Designing a minibinder against bacterial guanylate kinase

The target is bacterial guanylate kinase, the enzyme that phosphorylates GMP to GDP. The site lies mainly along helices in the C-terminal part of the chain, with neighbouring strands and loops at its edge.

Target sequence: MGKSGKLVVISGPSGAGKSTIVAEVLRRTGAAFSVSATTRKPRPGEQDGREYRFVDRAAFERMIDAGELLEWAEVFGQYYGTPAGPVREALAAGRTVVLDIDVQGGLQVHRAMPDATFVLIVPPSAETLSGRLRGRGTESPESIARRLAQARKEIETAQESGVYNDTIINDDLETAIRNVVRIVNRE

Starting binder, 66 residues: SDYEKKIKILKIIMQMEAESIFYFLELYLKNGGKSKLSKEDIEFIKETYKDFEKTFKKLIEVLKKM

Modelled complex:
Amino acid sequence: MGKSGKLVVISGPSGAGKSTIVAEVLRRTGAAFSVSATTRKPRPGEQDGREYRFVDRAAFERMIDAGELLEWAEVFGQYYGTPAGPVREALAAGRTVVLDIDVQGGLQVHRAMPDATFVLIVPPSAETLSGRLRGRGTESPESIARRLAQARKEIETAQESGVYNDTIINDDLETAIRNVVRIVNRE
Amino acid sequence: SDYEKKIKILKIIMQMEAESIFYFLELYLKNGGKSKLSKEDIEFIKETYKDFEKTFKKLIEVLKKM
């Protein structure tokens, strides 16, 4: 009741089922989700403060300079980052906060908040991951090969860092969700 | 066990490395050998092989500790 909340970082390569797991974990645990800041324009149907906090580049750069981000990256010319204030406020209120970010972002968070919990979601096989990429039907074999390389490098980086102490192989989705819920609720 | 999970993850990584190479070979074979792999494609294959060799060494280290 008066204790600080728990920060849980969930990372994993595209196609490992991370987004589905995070959505169910949030629903089952009631944990707060951190809304990321981004410089990209909203897509149709997106609302500021819901999917993202949409800011311009100058505002984002001021957030960087002011140390207001737990982690950030530039991806295809757009900035993405996690505002530190809302996370710290939720933790101070005793709430569990879940971050859905890549491994590089997780390493930044670890430097800022080493007591956080770091969970890596791994696909059960290369075939499962490549099958999902092929099933989208829009990517060339060359693009799939690069996506597989990116996925494995993300897994390797997480493993070599020693930061991601909870690794979940998502073979059965319900089992993976229950395992992550257990980690989130662990004290 | 911790060793079992490590072996599973290393196996998955090695499979990804192999499949990355196979996609380029499939492209070449699909075209009946009419298009050559680019210098960038060949460099990617070479780097992926180096990564595979590194991952294999890690697997052997884990197996020796069992």

The structures and binding outcomes here are all computed predictions, with nothing measured. The binder meets the target through two helices, and every residue numbered above 100 belongs to the target. Each mutant is built on and compared with the reference, meaning the best design so far.

1. F24M changes a phenylalanine in binder helix 1 that rests against target E142 and A145. The prediction is that F24M probably leaves the binder holding the target more tightly, and it becomes the reference. Methionine keeps only E142, but binder I12 gains target V122 and I169, and binder E19 gains A126. A more flexible side chain may let the whole helix settle better.

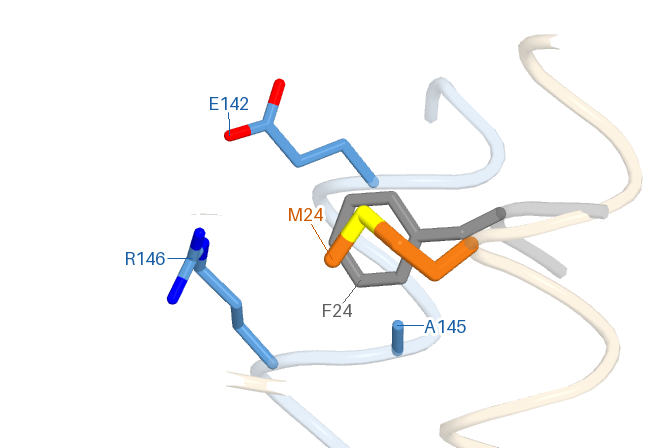
F24M, with the old side chain in gray, the new one in orange, and target E142, A145 and R146 in blue. In every panel, a dashed line is a polar contact in that particular model; the discussion ignores those that don't recur across predictions.

2. L27I alters a helix 1 leucine that just grazes target P141. Carrying L27I, the modelled complex appears about as stable as the reference, so leucine stays. Isoleucine lies against target E142 instead, apparently an even trade at the rim of the site.

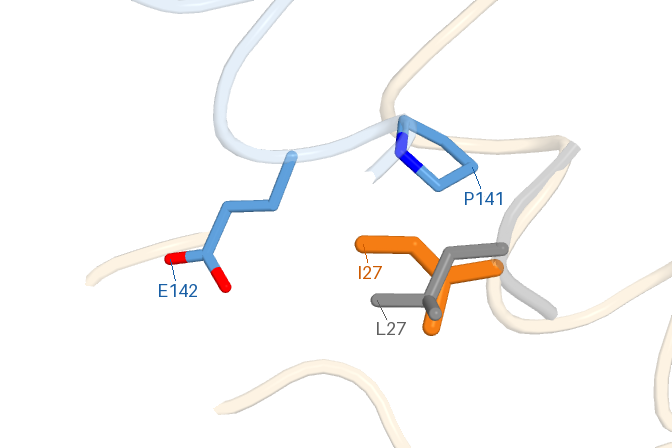
L27I beside target P141 and E142.

3. E17R reverses the charge of a helix 1 glutamate that forms a salt bridge with target R152 and sits near E156. Computationally, this mutant binds very unfavorably compared with the reference and is discarded. It has no reliable pose to inspect. Presumably, turning attraction to R152 into repulsion outweighs any benefit near E156.

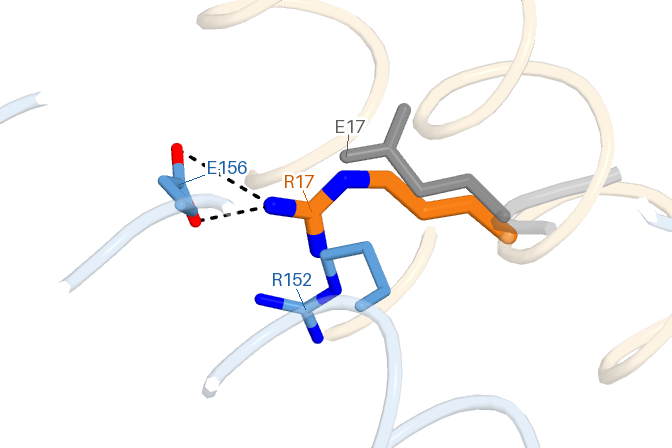
E17R with target R152 and E156.

4. K8R+E19L changes two helix 1 residues: K8 leans on target I169, while E19 touches A126 and hydrogen-bonds to S130. Next to the reference, this mutant is predicted to bind better, and both mutations are kept. R8 retains I169, L19 meets A126 and L148, and binder Q15 gains a hydrogen bond to the A126 backbone, though some contacts elsewhere lapse. Covering a nonpolar patch with leucine is a plausible benefit, but neither mutation is tested alone.

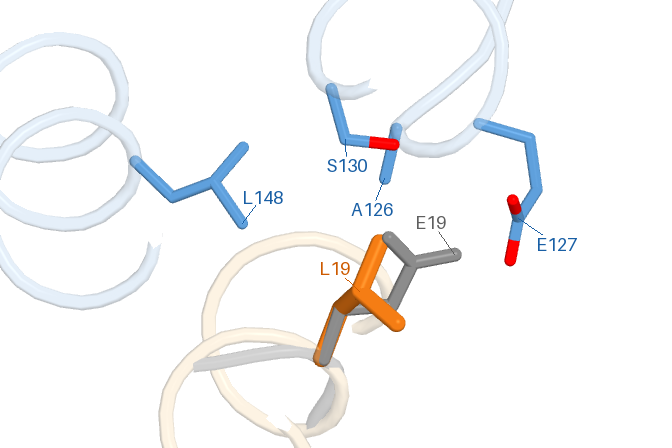
E19L among target A126, E127, S130 and L148.

5. F44M replaces a helix 2 ring that lies across target A145, R146 and A149. Predicted binding after F44M is tentatively reduced, and the reference stands. Of that patch, methionine reaches only A145, suggesting that a slender chain cannot cover it as a broad ring does.

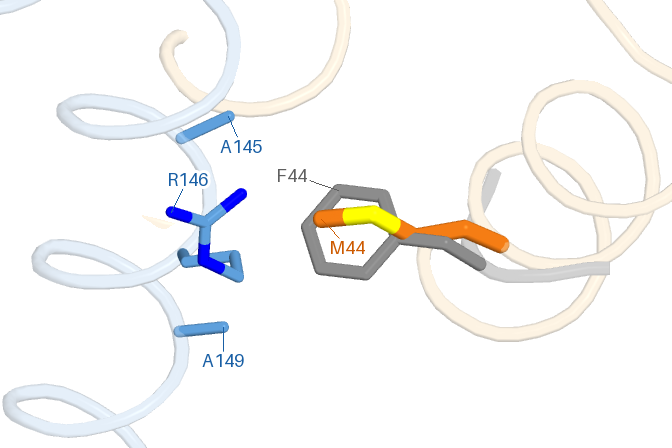
F44M opposite target A145, R146 and A149.

6. F44Q+K54H changes the same ring along with a helix 2 lysine that pairs with target E160. In the model, the pair probably leaves the binder holding less tightly, so neither is kept. Q44 makes no lasting contact, H54 only brushes E156 and E160, and binder D41 loses its salt bridge to R146. Lost packing and lost charge pairing could both contribute.

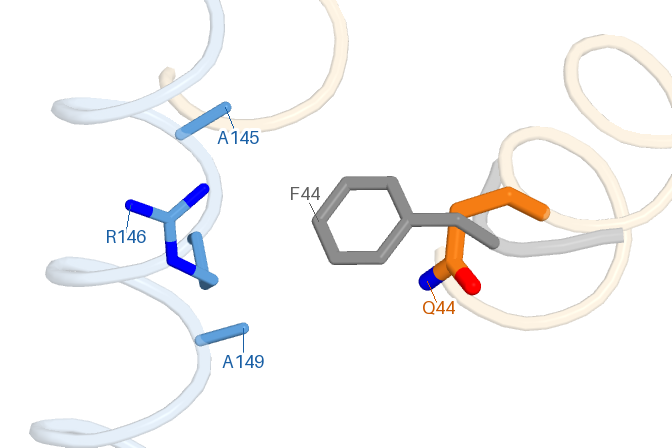
F44Q with target A145, R146 and A149.

7. L19F enlarges the binder leucine that sits on target A126 and L148. With L19F, the computed complex appears roughly as stable as the reference, which keeps its leucine. The ring holds A126 and exchanges L148 for E127, so the position seems to accept either hydrophobic shape.

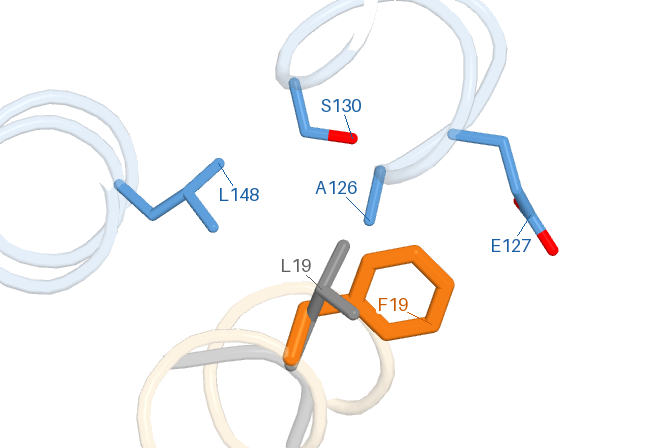
L19F near target A126, E127, S130 and L148.

8. I9A shortens a helix 1 isoleucine nestled against target Q159, T167 and I169. Computationally, the binder carrying I9A compares very unfavorably with the reference, and I9 stays. No dependable pose emerges, but a methyl group is probably too small to anchor this end of the helix on the target's strand.

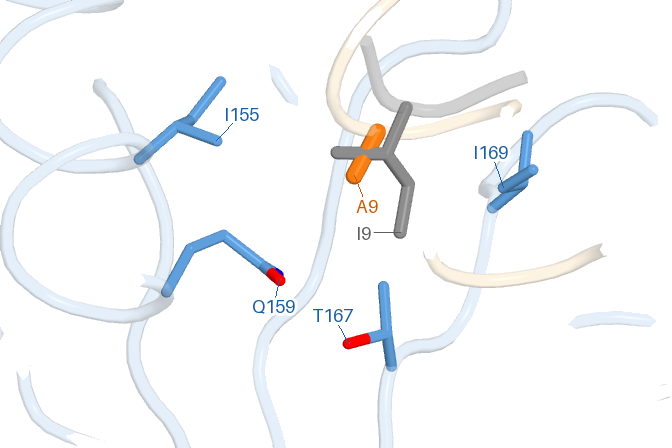
I9A with target I155, Q159, T167 and I169.

9. S20A removes the hydroxyl from a helix 1 serine that touches target A145 and hydrogen-bonds to its backbone. Next to the reference, S20A is expected to bind better, and it is carried forward. Alanine still sits on A145, while binder M16 shifts from target L129 to A151. Perhaps the hydrogen bond does not repay the cost of taking the hydroxyl out of water.

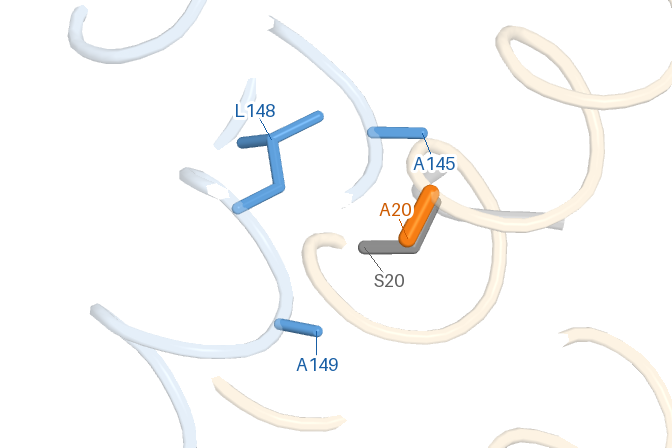
S20A facing target A145, L148 and A149.

10. K5I+L27F+E40I+F44E spans both binder helices. K5 hydrogen-bonds to the backbone of target T167, L27 now rests on P141 and E142, E40 skims R146, and F44 covers A145, R146 and A149. Predicted binding after these mutations is, tentatively, much reduced, and all are dropped. F27 keeps P141, but I5, I40 and E44 have no steady partner, and the salt bridge from binder D41 to R146 is lost. Removing the F44 ring is a likely contributor, given F44M, though the effects cannot be separated.

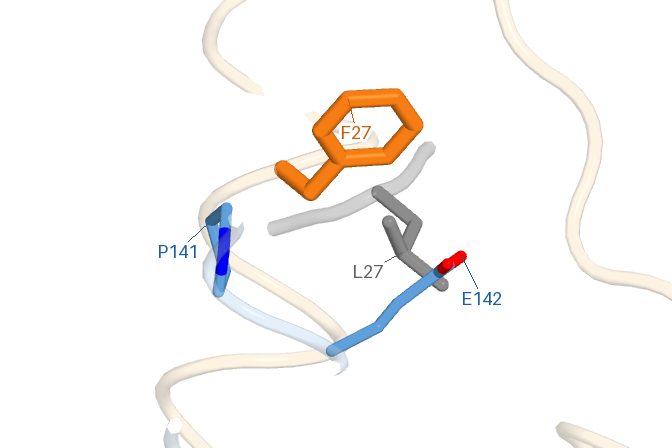
L27F beside target P141 and E142.

11. K54Y replaces the binder lysine that now bridges target E156 and E160. By prediction, it probably leaves the binder holding about as tightly, and the reference is unchanged. Tyrosine lies against both glutamates and hydrogen-bonds to E160, which may offset the lost salt bridges, including that from binder K58 to E156.

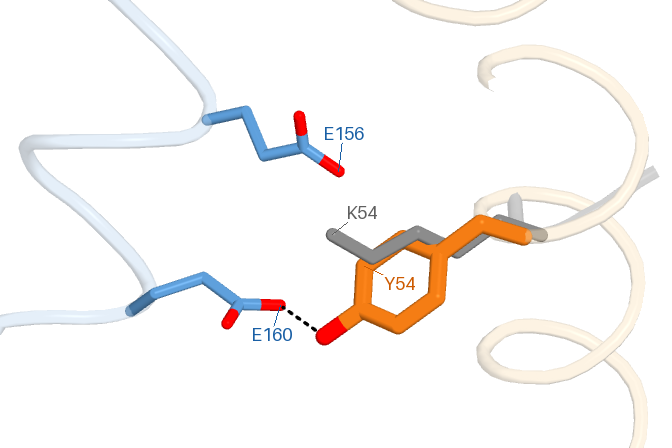
K54Y with target E156 and E160.

12. I13K+M16Y+D41Q+T48N also involves both helices. Binder I13 touches target R152 and I155, and M16 sits among P123, A126, A151, R152 and I155. Binder D41 pairs with R146 but lies near the like-charged E142, and T48 has no regular partner. Carrying these mutations, the modelled complex appears more stable than the reference and replaces it. K13 keeps I155, forms a salt bridge with E156 and hydrogen-bonds to Q159, despite the nearby positive R152. Y16 trades P123 for L148, Q41 hydrogen-bonds to E142, and N48 hardly reaches A149. Better charge matching and aromatic packing may both help, but no single mutation can be credited.

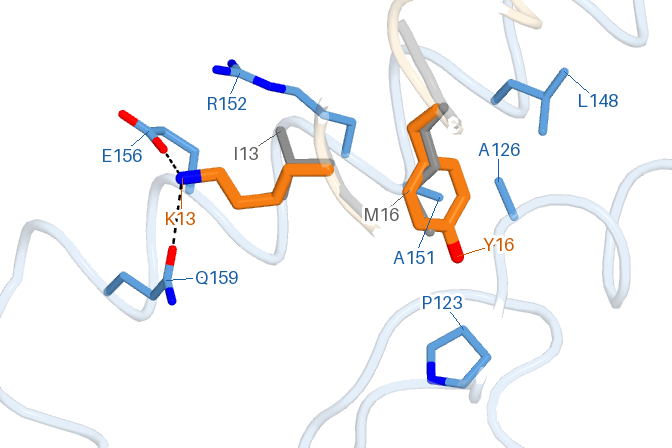
M16Y and I13K among target P123, A126, L148, A151, R152, E156 and Q159.

13. R8W+I12S+Y16E+T55Y falls mostly on helix 1. Binder R8 touches target I169 and pairs with D171, I12 rests on V122 and P124, Y16 lies in the patch around L148 and I155, and T55 grazes R152. Computationally, this mutant binds far less favorably than the reference and is set aside. It cannot be placed on the target with confidence. Putting polar groups on largely nonpolar surfaces at positions 12 and 16 is one plausible cause.

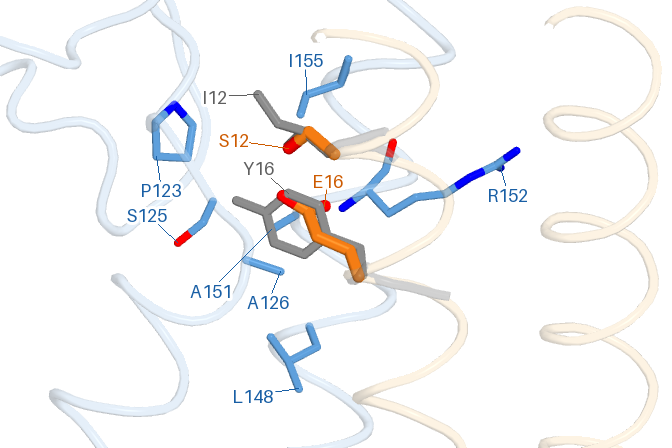
Y16E and I12S, laid onto the earlier design's pose, with target P123, S125, A126, L148, A151, R152 and I155.

14. K13E+L19W changes the binder lysine that engages target I155, E156 and Q159, and the leucine now touching A126 and E127. Next to the reference, the mutant is predicted to bind far worse and is not kept. E13 contacts R152 and I155 but brings a negative charge close to E156. W19 adds S130, and binder Y16 loses I155. Repulsion is a reasonable explanation, although tryptophan's bulk may also disturb the fit.

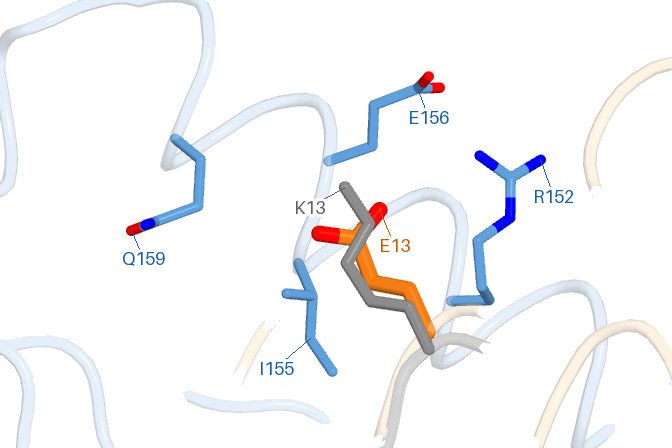
K13E with target R152, I155, E156 and Q159.

15. Y16E alone replaces the binder ring that contacts target A126, L148, A151, R152 and I155. Computed binding after Y16E is, tentatively, greatly reduced, so tyrosine stays. There is no trustworthy pose, but a patch that accepts methionine and tyrosine probably resists burying a carboxylate, even beside R152. This mutation could by itself account for mutant 13, without showing that its companions are harmless.

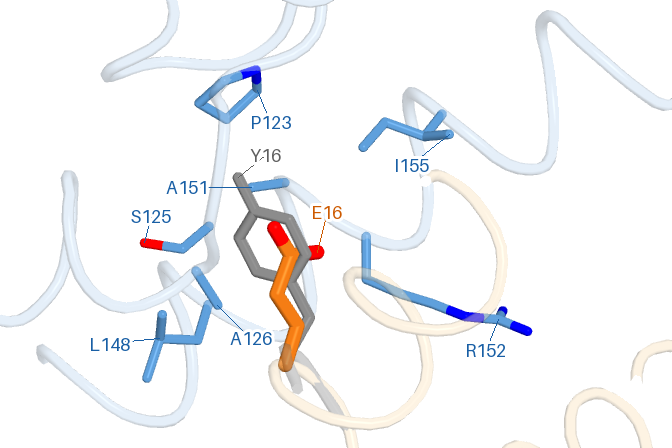
Y16E, laid onto the earlier design's pose, near target A126, L148, A151, R152 and I155.

The best design is mutant 12, which carries K8R+I13K+M16Y+E19L+S20A+F24M+D41Q+T48N and is predicted to bind far better than the start.

Final sequence: SDYEKKIRILKIKMQYEALAIFYMLELYLKNGGKSKLSKEQIEFIKENYKDFEKTFKKLIEVLKKM

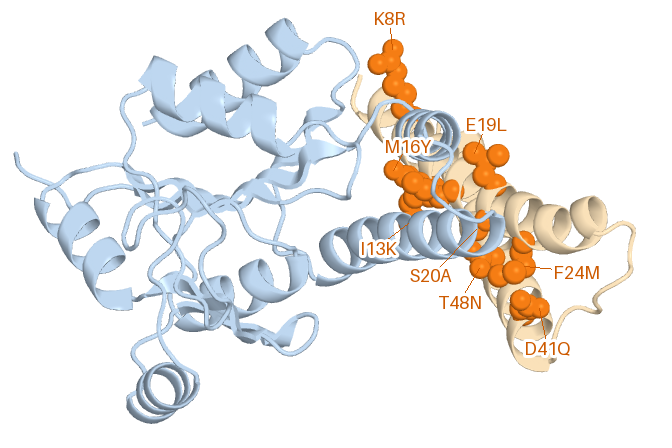
The final complex, with the target pale blue, the binder pale orange, and side chains that differ from the start as orange spheres.

The predictions favor a binder whose helix 1 lays a largely nonpolar stripe along the site: I9 and I12 by the target's strands, a large uncharged residue at 16, leucine or phenylalanine at 19, alanine at 20 and methionine at 24. Binder Y23, never varied, extends the stripe toward target P141. On helix 2, they favor phenylalanine at 44 over target A145, R146 and A149.

Around this core, they favor matched charges, most clearly binder E17 against target R152, which binder D51 also engages. Binder K13 by target E156, R8 by D171 and Q41 by E142 suit their neighbours too, though each arrives alongside other mutations. Binder positions 27 and 54 allow some variation. The predictions argue against shrinking I9, giving up the F44 ring, placing a positive charge at 17, or putting an acid at 16 and, less certainly, at 13.